# Shaping a nanobody against the nucleoid-associated protein GbCGDNIH1_0260

A methionine, with its long, flexible and oily side chain, stands just past a short glycine-alanine-glycine loop in the nucleoid-associated protein GbCGDNIH1_0260. Around it, strands and helices bearing both hydrophobic and charged residues formed the site for a 124-residue nanobody. No affinity was measured here: every structure and binding outcome is a computed prediction.

Target sequence: MKNLAGLMKQASQMQAKMGEMQAKLETVEAEGSAGAGMVTVTLNGKGDLRRLHIDPKLADPAETEMLEDLIVAAHNDAKKKIETMAAEEMQKVTGGLNLPAGMKLPF

Starting nanobody: EVQLVESGGGLVQPGGSLRLSCAASGRTSSIKIMGWYRQAPGKGRELVAGIIVSISATGYADSVKGRFTISRDNAKNTLYLQMNSLRPEDTAVYYCAFSRSALVGTNADSWDYWGQGTLVTVSS

Backbone model:
């Protein structure tokens, strides 16, 4: 940027694009699974838990720790997919800028 | 330690059947989940079927539901995958995997023990 007016225009455009990215992340979803599909978790792009499905075969009071572990695994599976999606969206917003080394995305 | 050896792969025509075996040796009493993965040429590894040992509950990827059956013979310490109605897209190297923890999702890196793989080719 070679002048103040050009810098302010670029900053305004970046702010608008960040708003679009944040709004899109609320609507995109990813599903993670564990136990070969017996537990599934759906997260949105902001990490909100939208759905949890548990196969009735896992409804055993003696095996609650197993079910807890499967839920954690399914959540982590979904989170990994969401992180990939979010990184792709941030690349669309920052693709015209050089990010400083070590800069981390807020999600 | 646990060692896993797959067998039963081969060449089969579409619509055919194969039964894969995974012979386990060593200390298997702590294993909580067993499963089958496959890796087609140029693709990542895909979890195909799993079984939770303590309750014998089974699960399947959508792509194989109704065609594949996972089972085990505890006396022989062997895991099986019966594959029916095979399609060309089932062509892959098939791996069995065992884990001491239920903290495994679809991510292959989370499994403790792996076999060497057995090739299944479905082609006319």
């Amino acid at each position: 940027m070679k002048n103040l007016a050009g810098l302010m225009k670029q900053a305004s455009q970046m702010q608008a694009k960040m708003g679009e990215m944040q709004a899109k992340l609320e609507t995109v979803e990813a599903e993670g699974s564990a136990g070969a599909g017996m537990v599934t978790v759906t997260l949105n792009g902001k990490g909100d838990l939208r759905r949890l499905h548990i196969d009735p075969k896992l409804a055993d009071p003696a095996e609650t720790e197993m079910l807890e572990d499967l839920i954690v695994a399914a959540h982590n599976d979904a989170k990994k997919k969401i992180e990939t999606m979010a990184a792709e969206e941030m690349q669309k917003v920052t693709g015209g800028l050089n990010l400083p080394a070590g800069m981390k995305l807020p999600f | 330690e646990v060692q896993l050896v797959e067998s039963g792969g081969g060449l089969v025509q579409p619509g055919g059947s194969l039964r894969l075996s995974c012979a386990a040796s060593g200390r298997t009493s702590s294993i909580k989940i067993m499963g089958w993965y496959r890796q087609a040429p140029g693709k990542g590894r895909e979890l195909v079927a799993g079984i939770i040992v303590s309750i014998s509950a089974t699960g399947y990827a959508d792509s194989v539901k109704g065609r594949f059956t996972i089972s085990r013979d505890n006396a022989k310490n062997t895991l099986y995958l019966q594959m029916n109605s095979l399609r060309p897209e089932d062509t892959a190297v098939y791996y069995c995997a065992f884990s001491r923890s239920a903290l495994v999702g679809t991510n292959a890196d989370s499994w403790d023990y792996w076999g060497q793989g057995t090739l299944v080719t479905v082609s006319s």

Residues are numbered sequentially along each chain, without an antibody numbering scheme. In the starting model, the binder's CDR2 loop lay against target Met38, Lys57, Leu58, Glu63 and Met66, while CDR3 ran along the helix bearing target Leu70 and Asp77. Framework Tyr60 of the binder made a backbone hydrogen bond with target Ala36. Each variant was made from, and compared with, the parent sequence, meaning the best design up to that point.

## CDR3 and the edge of CDR2

The binder with S54N and V104M was predicted to underperform the parent sequence. Binder Ser54 had hydrogen-bonded to target Glu63, and binder Val104 had only grazed target Ala34, Gly35 and Ala73. The variant could not be placed reliably on the target. Methionine may have been too long for that space, but the two substitutions could not be judged separately.

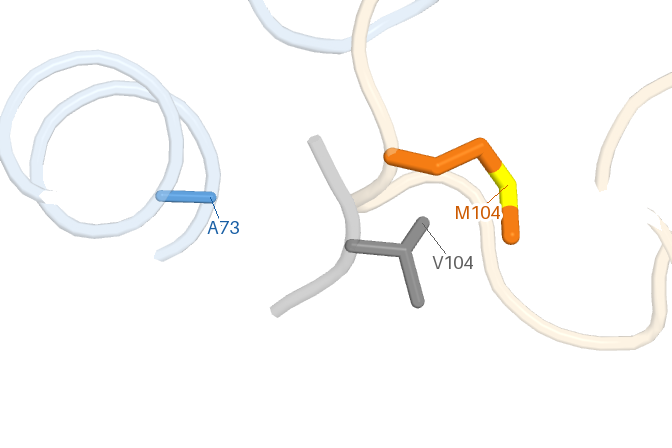
V104M beside target Ala73, with the old side chain in gray, the new one in orange and the target's residues in blue. These views use one predicted model apiece and draw its polar contacts as dashes; the text counts only contacts that most of the models share.

S110Q left the binder's predicted hold on the target tighter than that of the parent sequence. Neither serine nor glutamine at this CDR3 position touched the target consistently, so the contacts did not explain the gain. The variant became the new parent sequence.

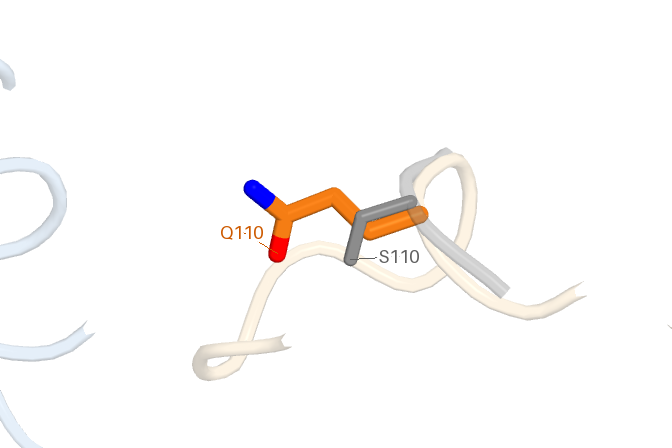
S110Q, with no target residue near enough to be drawn.

In the A57H and V104F variant, the modelled hold was much weaker. Binder Ala57 had rested against target Met38, and Val104 had sat at the fringe of the target's small loop residues. Both gave way to rings, and no trustworthy binding mode emerged. Crowding at either position was plausible. Both enlargements of Val104 had now accompanied a loss, though neither was tested alone.

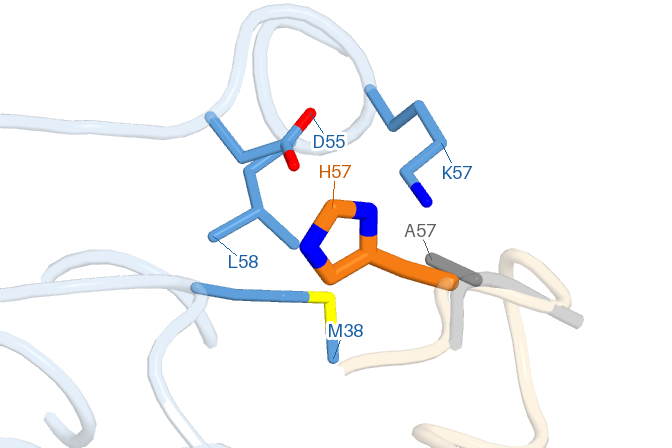
A57H among target Met38, Asp55, Lys57 and Leu58, with the variant laid onto the earlier design's pose.

The binder with S54V roughly matched the parent sequence in predicted binding. Valine has no hydroxyl, so the hydrogen bond to target Glu63 became a simple packing contact, while binder Ile55 lost touch with that glutamate. The serine's hydrogen bond appeared to be dispensable.

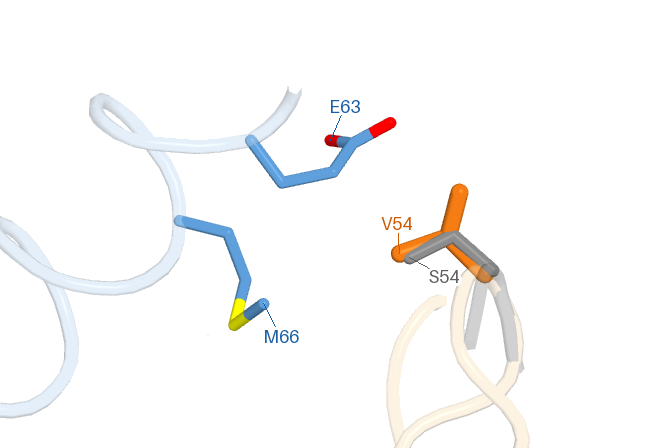
S54V beside target Glu63 and Met66.

G105I left the computed hold far looser. Binder Gly105 had lain lightly against target Ser33, Ala34 and Ala73, and with isoleucine the model found no dependable orientation. A branched side chain probably lacked room there, or CDR3 needed a backbone shape that glycine adopts more easily.

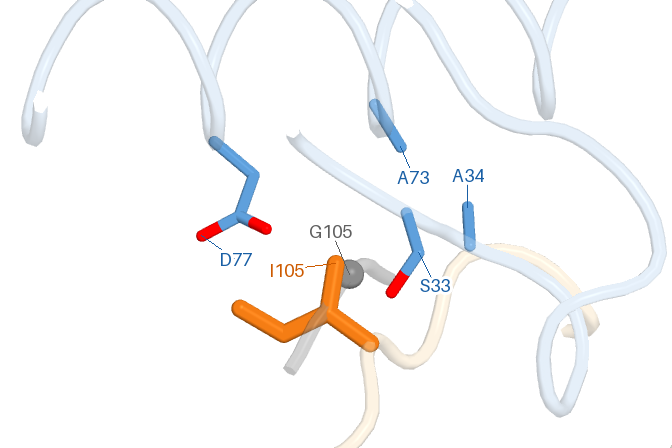
G105I among target Ser33, Ala34, Ala73 and Asp77.

In the S54P variant, the predicted hold was essentially unchanged. Proline gave up the hydrogen bond and leaned on target Glu63 and Met66, while binder Ile55 gained contact with target Asp60. As with valine, modest packing seemed a fair exchange for the hydroxyl.

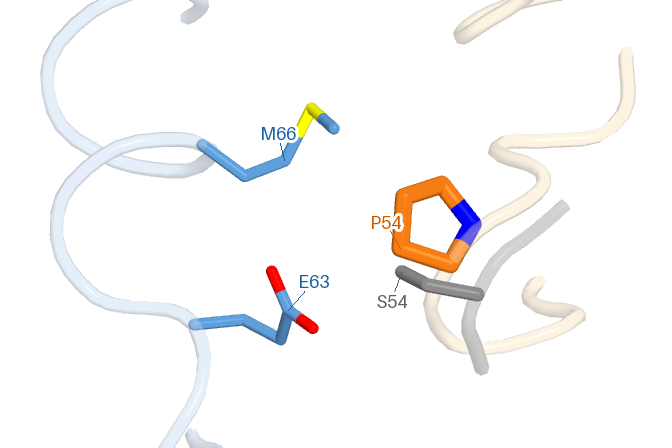
S54P beside target Glu63 and Met66.

## The hydrophobic patch around target Met38

The binder with I52K was predicted to fall far short of the parent sequence. Binder Ile52 had nestled against target Met38 and Met66, and the lysine variant had no well-defined placement. Burying a charge among these nonpolar side chains would mean stripping away its water, a likely source of the loss.

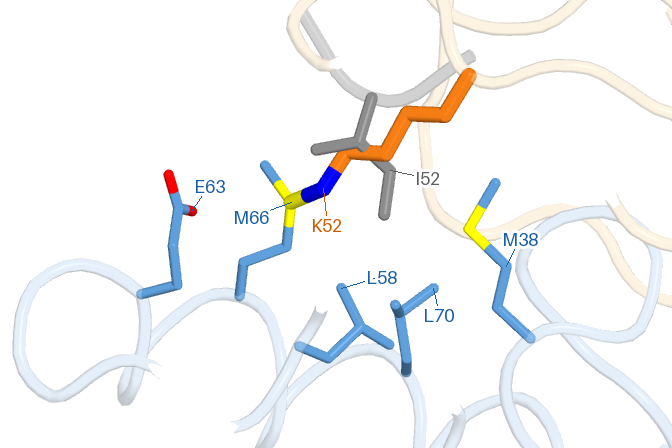
I52K among target Met38, Leu58, Glu63, Met66 and Leu70.

I52G with T106L left the modelled hold much looser. Glycine removed the side chain that had met both target methionines, and leucine removed the hydroxyl of binder Thr106, a residue that had hydrogen-bonded to target Asp77. The complex could not be modelled with confidence, and either substitution could have been responsible.

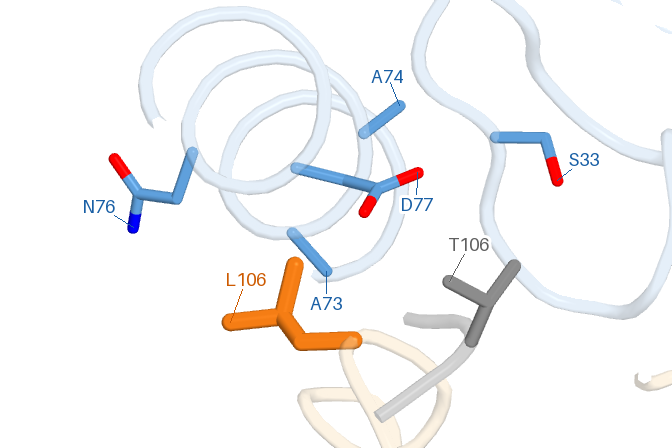
T106L near target Ser33, Ala73, Ala74, Asn76 and Asp77.

In the I52M and L103V variant, the predicted hold was weaker. Binder Met52 kept both methionine contacts and also reached target Gly35, Leu58 and Leu70. Binder Leu103 had touched target Asp69 and Val72, whereas valine touched Asp69, Leu70 and Ala73.

Elsewhere, binder Ile33 met target Gly35 and Ala36, and binder Thr58 added a hydrogen bond to target Lys57. However, the hydrogen bonds from binder Ser54 and Tyr60 disappeared, as did the contact of binder Ala102 with target Leu70. Broader packing thus did not guarantee a better design. Flexible methionine may have fitted less well than isoleucine, although L103V could have contributed.

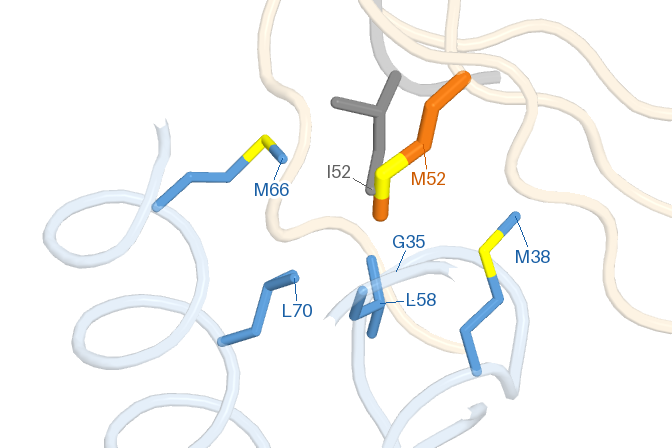
I52M among target Gly35, Met38, Leu58, Met66 and Leu70.

## The charged rim and the helix face

The binder with T58D was predicted to bind about as well as the parent sequence. Aspartate kept the backbone hydrogen bond to target Lys57 and added a salt bridge with it. Binder Thr106 gained a backbone hydrogen bond to target Asp77, while binder Ile55 lost target Met66. Water may have screened the new charge pair, or the lost packing may have offset it. The substitution was not kept.

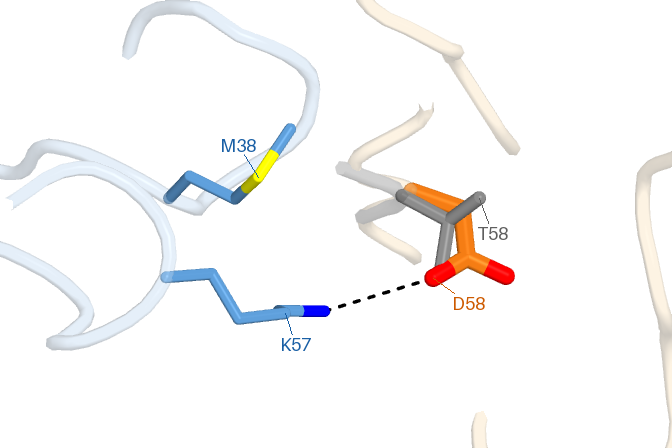
T58D near target Met38 and Lys57.

G59L with L103H left the computed hold much as it was. Binder Gly59 had only skimmed the target, whereas leucine pressed against target Met38. Histidine at binder position 103 traded target Asp69 and Val72 for Ala73.

The nanobody also shifted. Its Ile33 met target Gly35 and Ala36, and its Ala102 formed a backbone hydrogen bond with Gly35. It lost the hydrogen bonds from Ser54 and Tyr60, along with the contact between its Ile55 and target Met66. Gains and losses apparently balanced.

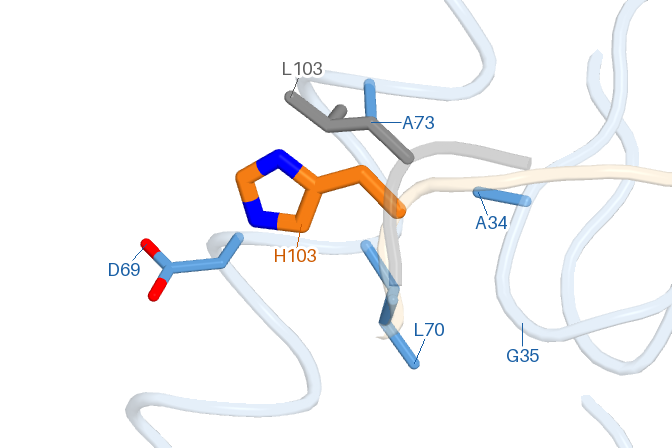
L103H near target Ala34, Gly35, Asp69, Leu70 and Ala73, with the old binder laid onto the new pose.

In the S54K variant, the predicted hold was stronger. Where serine had offered a hydrogen bond, lysine formed a salt bridge with target Glu63 and laid its hydrocarbon stem against Glu63 and Met66. Valine and proline had supplied packing without benefit, which suggested that the positive charge and longer reach mattered.

The nanobody moved here too, so the gain may not have been purely local. Binder Ile33 settled on target Gly35 and Ala36, and binder Leu103 replaced Ala102 against target Leu70. The contact of binder Ala57 with target Met38 was lost, as was the backbone bond from binder Tyr60. S54K joined S110Q in the parent sequence.

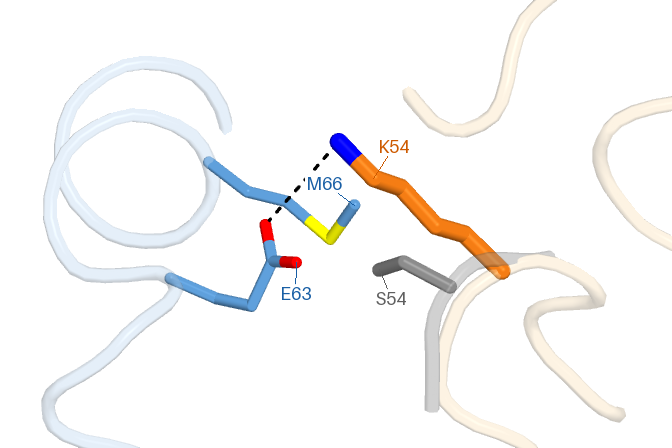
S54K beside target Glu63 and Met66.

The binder with L103N was about level with the parent sequence in predicted binding. Binder Leu103 had by now covered target Asp69, Leu70 and Ala73, and asparagine retained only Ala73. That a smaller, polar residue served as well implied that this packing contributed little, in keeping with the earlier histidine variant. Leucine stayed.

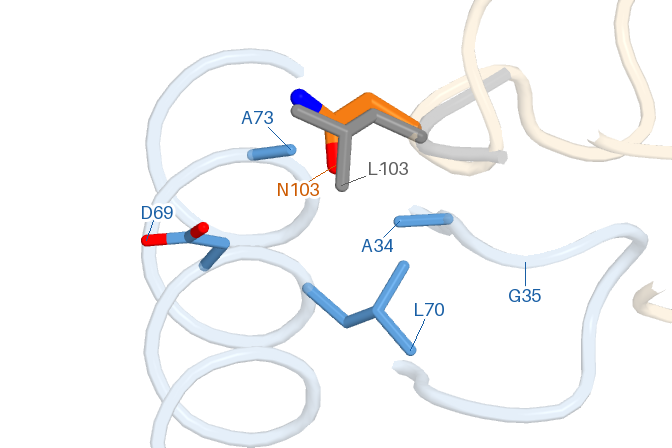
L103N near target Ala34, Gly35, Asp69, Leu70 and Ala73.

## The strands, the loop and the facing CDR2 residues

A102Q with T106Y left the predicted hold tighter. Binder Gln102 preserved the alanine's backbone hydrogen bond with target Gly35 and extended to target Met66, which binder Ile52 no longer touched. Binder Thr106, in the shifted arrangement, had made a backbone hydrogen bond and a further hydrogen bond to target Ser33. Tyrosine kept the backbone bond and spread across target Ser33, Gly37 and Thr40.

A broad ring plausibly suited this surface of small residues, and both substitutions added packing while preserving backbone bonds. Their separate shares were unknown, and both entered the parent sequence.

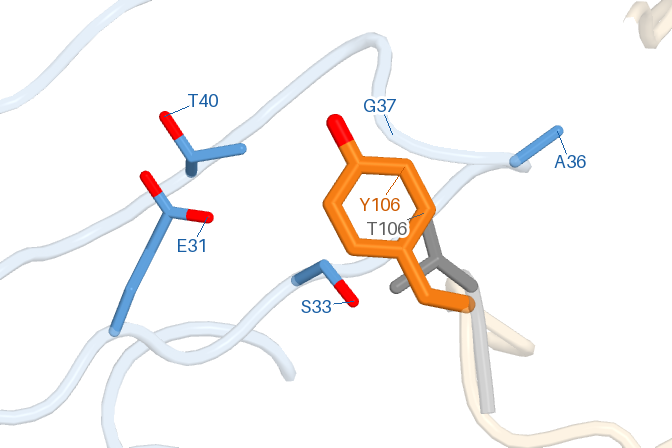
T106Y among target Glu31, Ser33, Ala36, Gly37 and Thr40.

In the G59V variant, the modelled hold was about the same. Binder Gly59 had scarcely reached target Met38 and Asp55, whereas valine rested on target Ala36 and Met38. Binder Ala57 regained Met38, and binder Tyr106 picked up Ala36. As in the variant with leucine here, filling the space brought no clear benefit, so glycine remained.

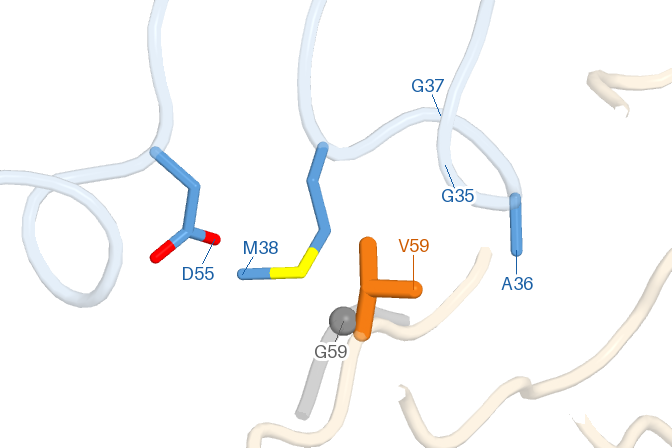
G59V near target Gly35, Ala36, Gly37, Met38 and Asp55.

The binder with I52T was predicted to underperform the parent sequence by a wide margin. Threonine still touched target Met38, as isoleucine had, so the contacts alone did not account for the drop. Threonine shares isoleucine's branching but is shorter and carries a hydroxyl. It probably filled the hydrophobic patch less completely and placed a polar group in nonpolar surroundings.

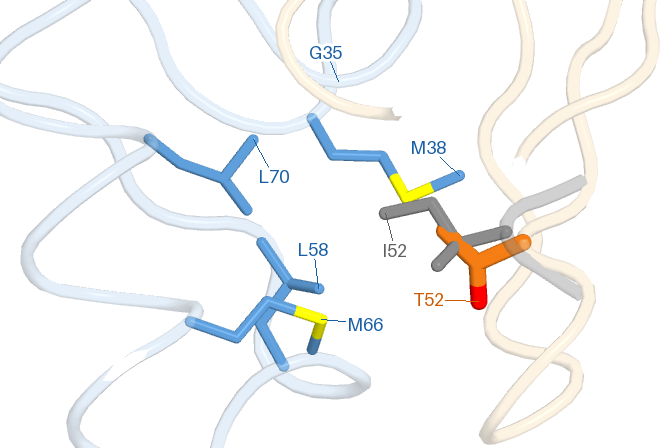
I52T among target Gly35, Met38, Leu58, Met66 and Leu70.

I55P with Y106I left the computed hold looser. Binder Ile55 had touched target Leu58, Glu63 and Met66, and proline no longer reached Leu58. Next to it, binder Lys54 lost both its packing and its salt bridge with target Glu63, perhaps because proline constrained the loop. Binder Ile106 kept the backbone bond to target Ser33 but lost the tyrosine's packing on Ser33, Gly37 and Thr40. Either set of losses could have explained the result.

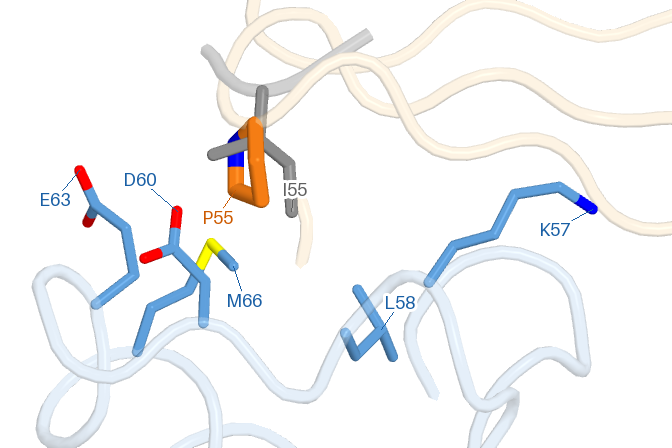
I55P near target Lys57, Leu58, Asp60, Glu63 and Met66.

## The whole interface

The best design overall carried S54K, A102Q, T106Y and S110Q. It was predicted to bind far better than the starting nanobody, and its interface was modelled with confidence.

Final nanobody: EVQLVESGGGLVQPGGSLRLSCAASGRTSSIKIMGWYRQAPGKGRELVAGIIVKISATGYADSVKGRFTISRDNAKNTLYLQMNSLRPEDTAVYYCAFSRSQLVGYNADQWDYWGQGTLVTVSS

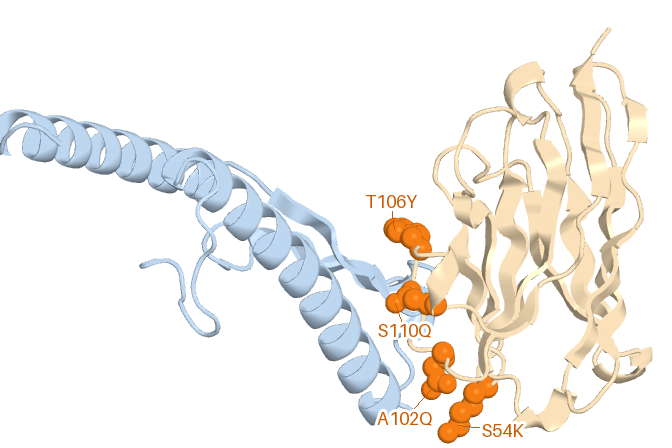
The final complex, with the target in pale blue, the binder in pale orange and the side chains that differ from the start as orange spheres.

In this complex, the target's Gly35 and Ala36 were held by backbone hydrogen bonds from binder Gln102 and Val104, with binder Ile33, Leu47 and Trp111 packed around the loop. CDR2 covered the neighboring hydrophobic patch and its acidic edge.

The predictions favored isoleucine at binder position 52, against target Met38. Lysine and threonine there were very costly, and variants containing glycine or methionine also lost ground. They favored a long, positive side chain at binder position 54 to pair with target Glu63, with Ile55 beside it reaching target Leu58 and Met66. In CDR3 they favored Gln102 and Tyr106 as a pair, the first touching target Met66 and the second covering the small residues from target Ser33 to Thr40. Gln110 was favored for reasons the contacts did not reveal.

Binder position 103 tolerated polar residues, while extra bulk at 59 and a negative charge at 58 brought no predicted gain. The predictions argued against charge or polarity at position 52, against replacing Gly105 with a bulky residue and, less certainly, against larger side chains at 57 and 104 or proline at 55.